The target was bacterial translation initiation factor IF-3.

Target sequence: MPARDHSKGETLGRRFRGKVRPEAPEHRVNGRIRFPQIRVISPEGEALGVMSPDEGRAAARQHGLDLVEVSPHARPPVCRIMDYGRFKYDRKKQKSAAKSNQPSMKTVQMRPKTDDHDLETKLSRARKFLERGDKVKIVMRMRGRERAYPERWIEMMREHFHDTLANFGRIASKPSQQGRVISMVVEPA

Starting minibinder: DFLENLKDNVFGDPKEAEELYKEFEKTVKELKKKGFSLEEIGVILWKRLEKILEKQRKENGYSPMEQVDLFMETSYEFSAWLSEQ

The predicted pose of the binder on its target:
């Protein structure tokens, strides 16, 4: 997708005369973080524990990054070590594109014995996510007797992929069982 | 949009997302009548969301990064929605 620089999207936005969609709210960053205790997440997504903002900023400096309050309503608030300037730039680029190509994971849930109409609706939704560039996690929740033969539902999930999604994506994670849940991940082709 | 985020990212079933959204609207109205600030309401409702997201992580086997991305996106949409209440 275009890495083309739309850095002047804010300038274009100033020319709108109608209602403007809300801009992304500013996160609290570095010295603006006010709570005495925060939960810190590493750039790789690992929990580093609960600490003071001073300790969190020191950890961020060790990575050459920012400390960003990403869950302001959590107690303690959750902060992540990340390049905030890069995050804001990337998010503005994504929002200025006509259709969002936000790389993310979408979840589509179904049951082993979902009727054909409902199944078609869910798979159509999965297709739309893949067409937008999202990964899709297909989740099949087993209940009661359905739990007796998980291999049957694994094969059914594989068939659904081949029948409806194979032209739009590829398997990133094969169907597998975890407790009562069978899931697979499909990524855009 | 917070409701769309719930439908797309948090629940696989749009009906579950709609049920939670209605619960949140009702709770905001009730707590405002009791004199709670939006900040206090935000903490209460986020705690509910946090439990849901943790349940989804465990059931779906999200990686640490996938979990962080989900939390960040949900928190952003929730905060925007709450500020409009």
């Amino acid at each position: 997708m275009p890495a083309r620089d739309h850095s002047k999207g804010e300038t274009l936005g100033r020319r709108f005369r109608g209602k403007v969609r809300p801009e992304a709210p500013e996160h609290r960053v570095n010295g603006r973080i006010r709570f005495p205790q925060i939960r810190v997440i590493s750039p790789e997504g690992e929990a580093l524990g609960v600490m003071s903002p001073d300790e969190g900023r020191a950890a961020a400096r060790q990575h050459g990054l920012d400390l960003v309050e990403v869950s302001p309503h959590a107690r303690p608030p959750v902060c992540r070590i990340m390049d905030y300037g890069r995050f804001k730039y990337d998010r503005k680029k994504q929002k200025s594109a006509a259709k969002s190509n936000q790389p993310s994971m979408k979840t589509v849930q179904m049951r082993p014995k979902t009727d054909d109409h409902d199944l078609e609706t869910k798979l159509s939704r999965a297709r739309k996510f893949l067409e937008r560039g999202d990964k899709v996690k297909i989740v099949m929740r087993m209940r009661g007797r359905e739990r007796a033969y998980p291999e049957r539902w694994i094969e059914m999930m594989r068939e659904h992929f081949h029948d409806t999604l194979a032209n739009f994506g590829r398997i990133a994670s094969k169907p597998s069982q975890q407790g009562r849940v069978i899931s697979m991940v499909v990524e855009p082709a | 949009d917070f409701l769309e985020n719930l439908k797309d990212n948090v629940f696989g079933d749009p009906k579950e997302a709609e049920e939670l959204y209605k619960e949140f609207e009702k709770t905001v109205k009730e707590l405002k009548k009791k004199g709670f600030s939006l900040e206090e309401i935000g903490v209460i409702l986020w705690k509910r969301l946090e439990k849901i997201l943790e349940k989804q992580r465990k059931e779906n086997g999200y990686s640490p990064m996938e979990q962080v991305d989900l939390f960040m996106e949900t928190s952003y949409e929730f905060s925007a929605w709450l500020s409009e209440q």

Every structure here was predicted, and every verdict on binding was computed from those modelled interfaces rather than measured.

The first mutant combined N9K, G42R and S75W. The binder's N9 had hydrogen-bonded to target K106, G42 had grazed target H73, and S75 had bonded to the backbone of target V70. By the model, the mutant was far less likely to bind than the starting design. It could not be placed reliably on IF-3, perhaps because arginine and tryptophan needed more room than glycine and serine had left.

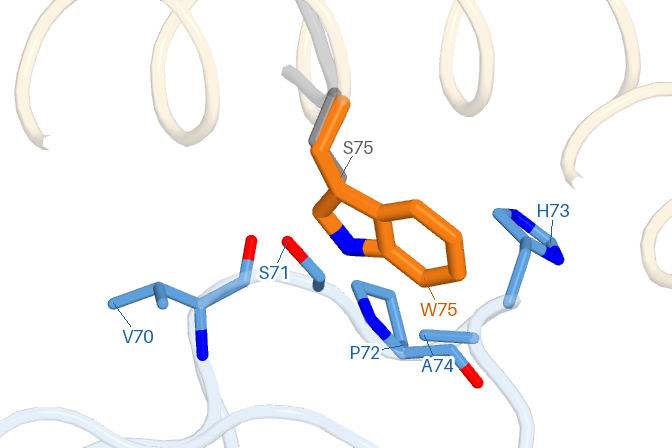
S75W laid onto the earlier pose, with the old side chain gray, the new one orange and target residues V70 to A74 blue. The close-ups each come from a single predicted structure, whose polar contacts are dashed; the text follows the consensus of the predictions, so the two can differ.

Next came V43N, E59W and Y76Q. V43 had rested against target R75, E59 had formed a salt bridge with target R141, and Y76 had lain against the target's A24, P25 and R91. This mutant ranked far lower than the start. No dependable complex emerged, plausibly because a charge pair and nonpolar packing were given up together.

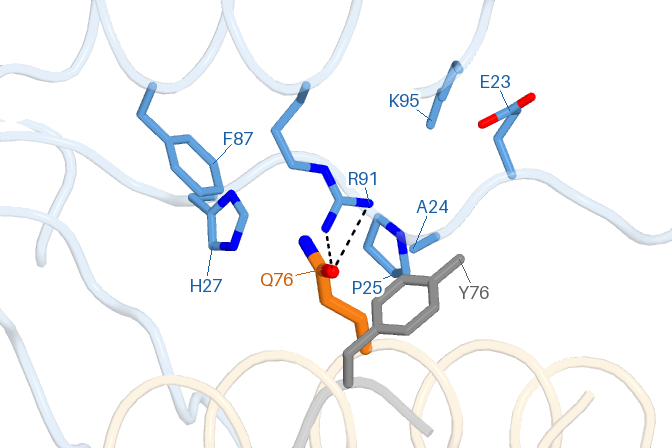
Y76Q near the target's A24, P25 and R91.

N9T, G12S and M72F altered the asparagine bonded to target K106, a loop glycine skimming the surface near target Q109, and a fourth-helix methionine nestled among the target's V70, R80, M82 and F87. The ranking hardly moved, so the starting design stayed. In a shifted pose, T9 bonded to the target's T107, Q109 and R125, and S12 met its M110 and R111. F72 kept most of methionine's partners, suggesting that this patch could accept another hydrophobic side chain.

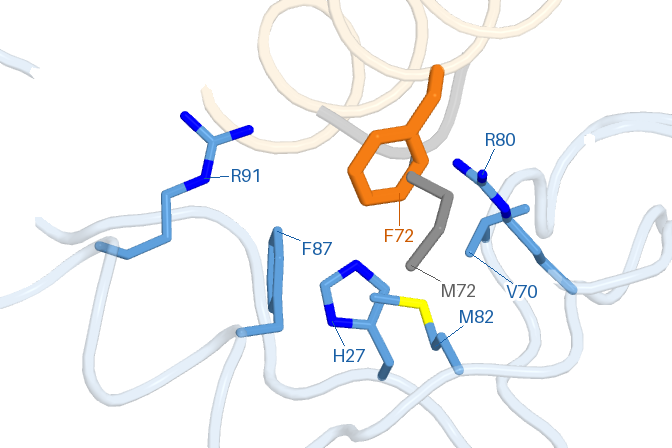
M72F among the target's V70, R80, M82 and F87.

The next mutant carried K58E, N60F and F71L. Of the old residues, only N60 in the third helix had held a steady contact, a hydrogen bond from its backbone to target K137. The mutant ranked far higher and became the running best. F60 kept that bond and laid its ring across the target's strand residues T107, Q109 and V139. The backbone of E58 bonded to target Q178, while L71 found no lasting partner. Covering the strands with a ring was a likely benefit, though no mutation was tested alone.

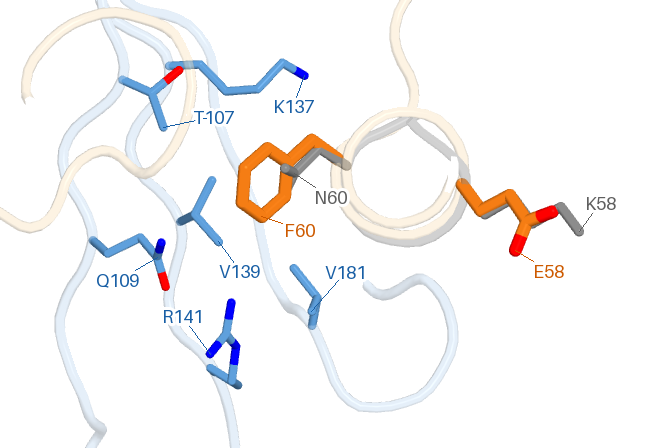
N60F and K58E with the target's T107, Q109, K137 and V139.

F60L, Y76K and A80E changed that ring, the tyrosine now against the target's A24, H27 and R91, and an alanine beside target E23 and A24. Binding became far less likely, by the model. L60 touched target V139 and R141 but no longer T107 or Q109, and K76 sat close to the target's positive R91 and K95. Reduced coverage and charge repulsion probably both hurt.

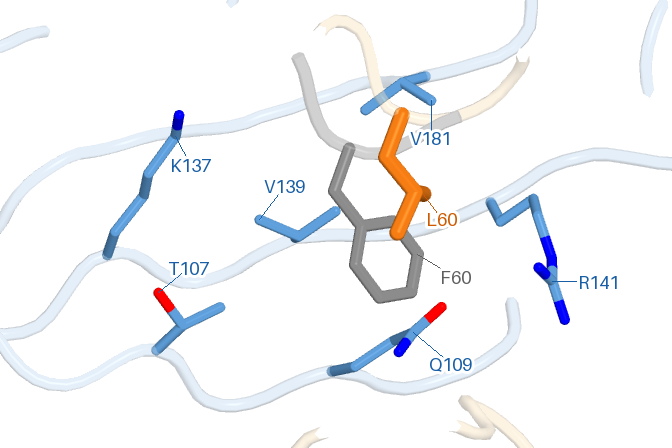
F60L beside the target's T107, Q109, V139 and R141.

In the mutant with D1E, G42L and V68M, the first two sites had only brushed target R21 and H73, respectively, while V68 had sat against the target's I41, G45 and R80. It ranked far below the running best. The model found no convincing arrangement, possibly because the larger residues at binder positions 42 and 68 crowded the interface.

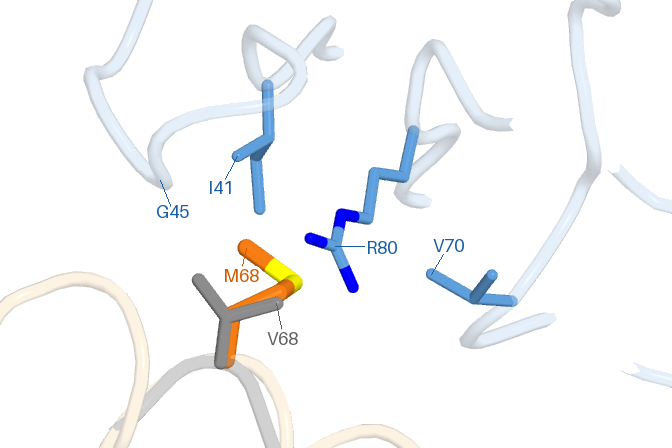
V68M laid onto the earlier pose, near the target's I41, G45 and R80.

D13N, S79H and W81D followed. D13 had lightly touched target Q109, S79 had hydrogen-bonded to target H73, and W81 had lacked a regular partner on IF-3. The model rated this mutant far less likely to bind. Its placement was uncertain: histidine may not have fitted the serine's space, and swapping tryptophan for aspartate may have unsettled the binder's own fold.

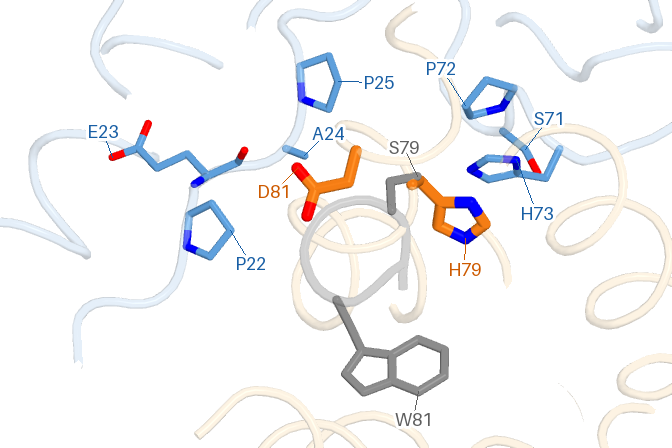
S79H and W81D laid onto the earlier pose, with the target's P22 to P25 and S71 to H73.

Another mutant brought together N9V, F60S and M72K. N9 had by now only skirted target M105 to T107, whereas F60 had covered the target's strands and M72 its patch around V70, M82 and F87. The ranking fell steeply. No trustworthy pose was found, as might be expected after removing a ring from one packing site and putting a charge into another.

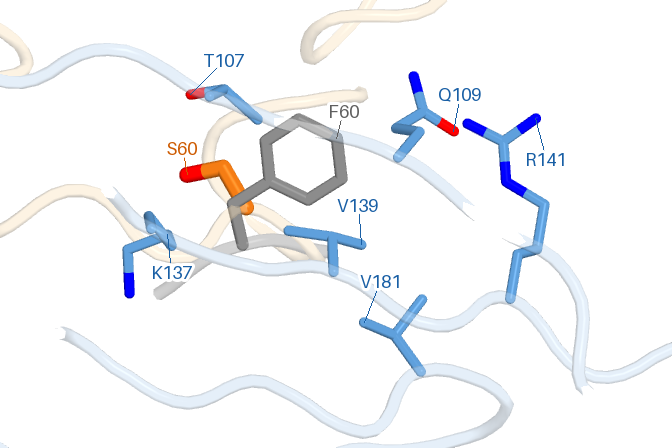
F60S laid onto the earlier pose, by the target's T107, Q109 and V139.

W46Q, K55Y and Q56Y all lay in the third helix. W46 had bonded to target S71 and leaned on its neighbours H73 and A74; the other two had made no consistent contact. This mutant came out far lower than the running best. Q46 still reached target H73 and A74 but lost the hydrogen bond, and neither tyrosine engaged IF-3. The missing aromatic surface was a plausible cause.

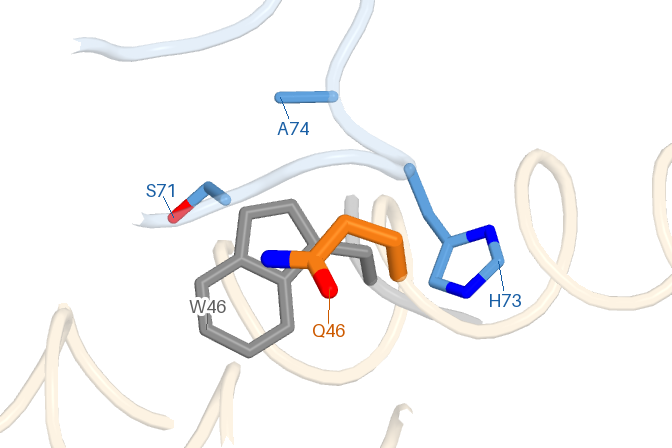
W46Q next to the target's S71, H73 and A74.

N9F, G42T and V68D replaced two residues with glancing contacts, near target K106 and H73, and the valine against the target's I41, G45 and R80. By the model, the result was far less likely to bind. It had no reliable docked position. Despite the nearby arginine, aspartate may have been costly to bury beside target I41, though the other mutations could also have been responsible.

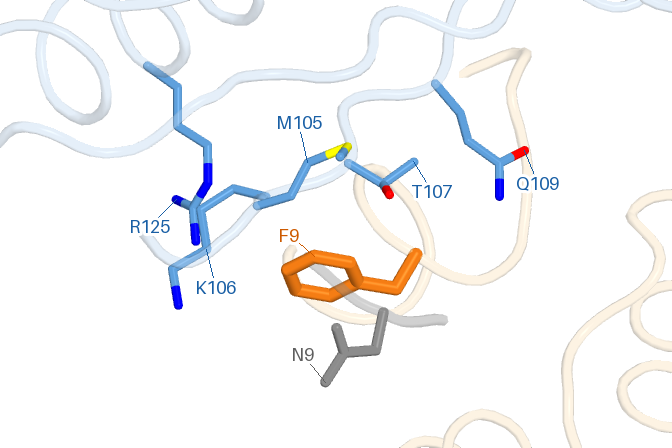
N9F near the target's M105, K106 and T107.

Then came Y62I, V68F and E84S. The loop residue Y62 had bonded to target T107 and rested on target K137, V68 had occupied its spot by target I41, and E84 had touched target P22. The mutant ranked far lower. I62 lost the tyrosine's contacts, F68 pressed against the target's I41, V70 and R80, and S84 stayed with the proline. Losing the loop's hold or adding bulk at binder position 68 could have explained the drop.

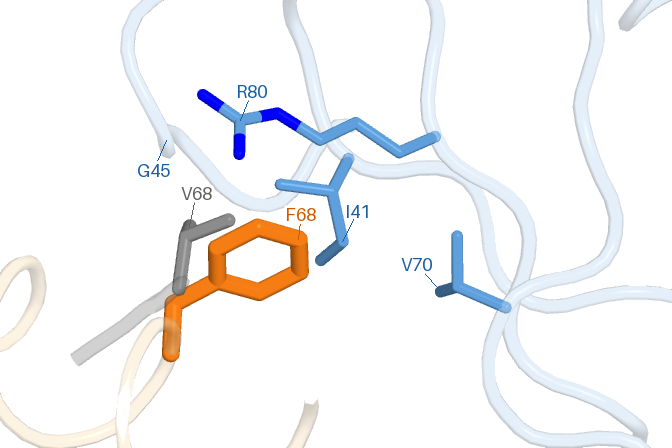
V68F among the target's I41, G45, V70 and R80.

K7E, W46F and V68A changed a lysine whose backbone had bonded to target R125, the tryptophan on target S71, H73 and A74, and the valine by target I41. This combination was more likely to bind, by the model, and became the running best. F46 lay against the tryptophan's partners, while E7 and A68 made only faint contact. The binder's M65 gained a backbone bond with target E44, and its S75 switched from target V70 to S71. Smaller side chains may have let the helices settle better while keeping a ring on target H73.

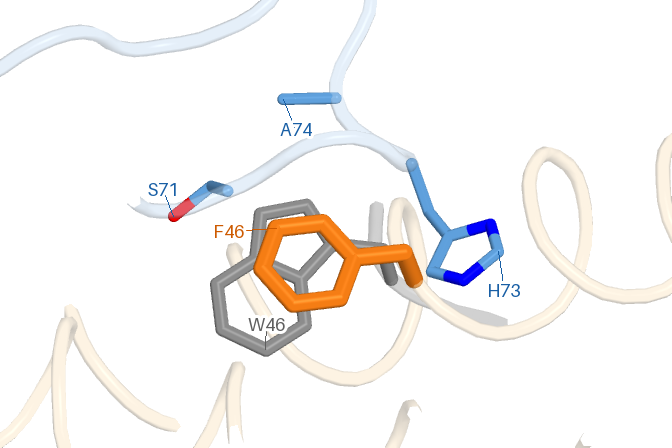
W46F beside the target's S71, H73 and A74.

M65K, E77Q and A80F all fell in the fourth helix. M65 had touched target E44 and shared a backbone bond with it, while E77 and A80 had no persistent partners. The mutant ranked about level with the running best and was not kept. K65 preserved methionine's contacts but approached the like charge of target R80, and F80 reached target A24 and P25. Small gains and costs may have cancelled.

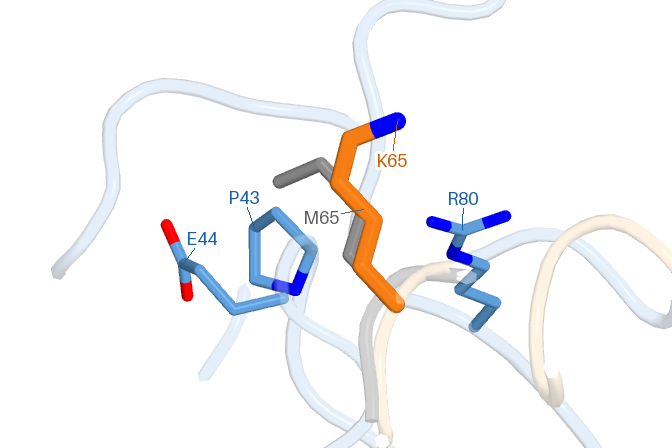
M65K with the target's P43, E44 and R80.

M65K appeared again at the contact with target E44, this time with D1S and K47N, at sites that had not steadily touched IF-3. The mutant ranked higher, and all three mutations passed into the running best. K65 behaved as before, S1 brushed target R21, and N47 remained out of contact. The binder's E77 gained a salt bridge to target R21, which may have helped, but the mutated residues' own contacts did not explain the gain.

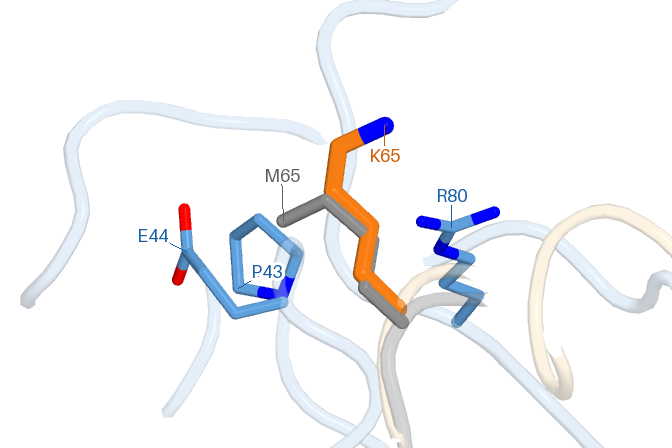
M65K near the target's P43, E44 and R80.

E59Y, G61Y and S75Q took up the salt bridge to target R141, a loop glycine lying loosely by target K137 and Q178, and the serine bonded to target S71. Modelled binding became far less likely. The complex could not be predicted with confidence, perhaps because a charge pair vanished just as two small residues grew.

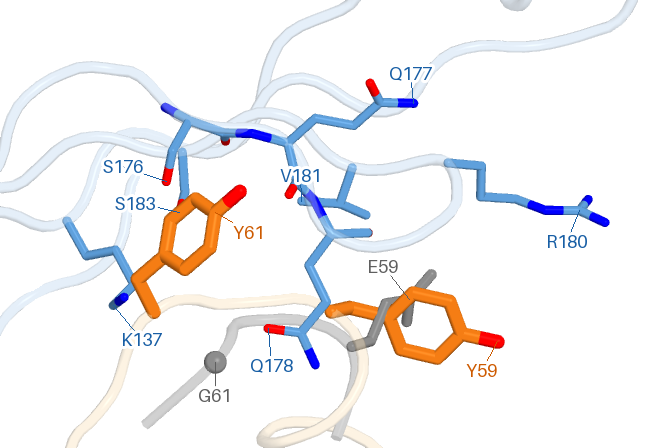
E59Y and G61Y laid onto the earlier pose, near the target's K137, Q178 and V181.

Before the mutations N9V, V43N and F46S, the binder's N9 had bonded to target K106, V43 had leaned on target R75, and F46 had covered target S71, H73 and A74. The mutant ranked lower than the running best. V9 made a backbone bond to target T107 and N43 bonded to the backbone of target R75, but S46 and S75 both lost contacts with target S71. The new hydrogen bonds apparently did not make up for the missing ring.

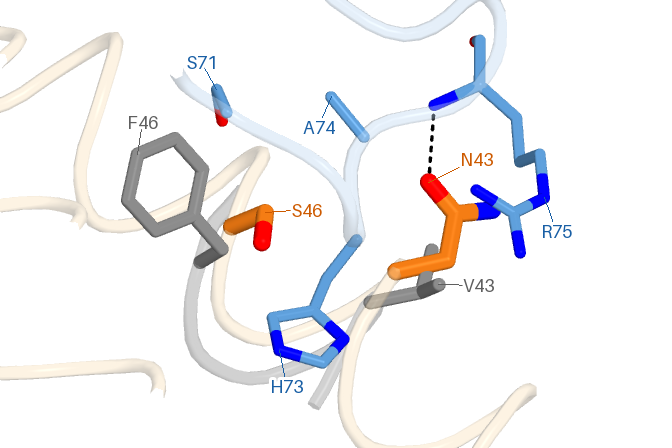
F46S and V43N with the target's S71, H73, A74 and R75.

S1W, E16F and E58Y replaced the serine that grazed target R21, a glutamate bonded to target Q109 and salt-bridged to target R141, and another whose backbone bonded to target Q178. By the model, this mutant was far less likely to bind. W1 settled on target R21 and P22, but F16 lost contact and Y58 only brushed target R141. Backbone bonds from the binder's D8, F11 and G12 to the target's T107 and Q109 also disappeared, suggesting that its hold on that strand had loosened.

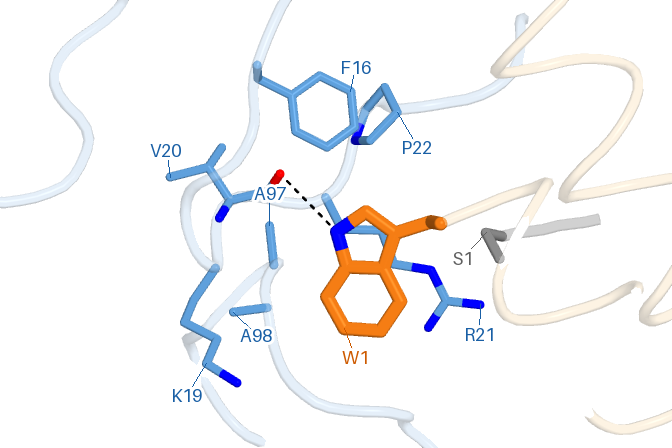
S1W by the target's V20, R21 and P22.

The best design overall carried D1S, K7E, W46F, K47N, K58E, N60F, M65K, V68A and F71L. It ranked far higher than the start, with a confidently predicted interface.

Final sequence: SFLENLEDNVFGDPKEAEELYKEFEKTVKELKKKGFSLEEIGVILFNRLEKILEKQREEFGYSPKEQADLLMETSYEFSAWLSEQ

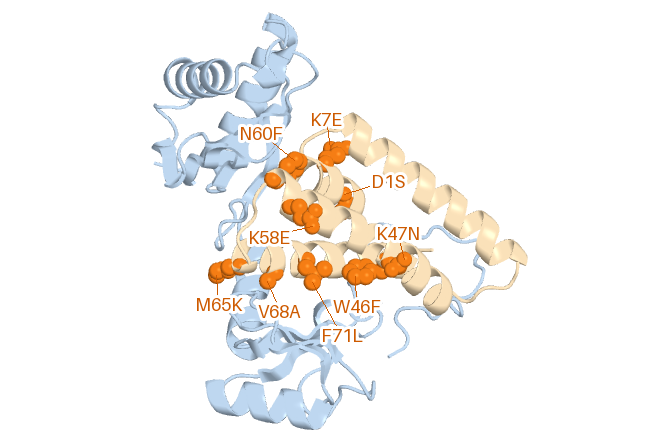
The final complex, with the target pale blue, the binder pale orange and side chains that differ from the start as orange spheres.

Because mutations always came in groups, the lessons for single positions remained inferences. The predictions favored a binder with hydrophobic anchors: phenylalanine at 60 across the target's T107, Q109 and V139, an aromatic ring at 46 against target H73 and A74, and methionine or phenylalanine at 72 on target V70, M82 and F87. They also favored keeping the binder's Y62, by target T107 and K137, and its Y76, by target A24 and R91.

Around those anchors, the preferred design met IF-3's arginines with acidic side chains: D8 with target R125, E16 and E59 with target R141, E39 with target R75, E50 with target R39, D69 with target R80, and E77 with target R21. Backbone bonds from binder residues 8, 11 and 12 held the target strand at T107 and Q109.

Elsewhere the predictions favored small binder residues: glycine at 42, alanine or valine at 68, and serines at 75 and 79 to bond with target S71 and H73. They disfavored mutants that added bulk or charge at those sites, removed the rings at 46 or 60, or put lysine at 72 or 76.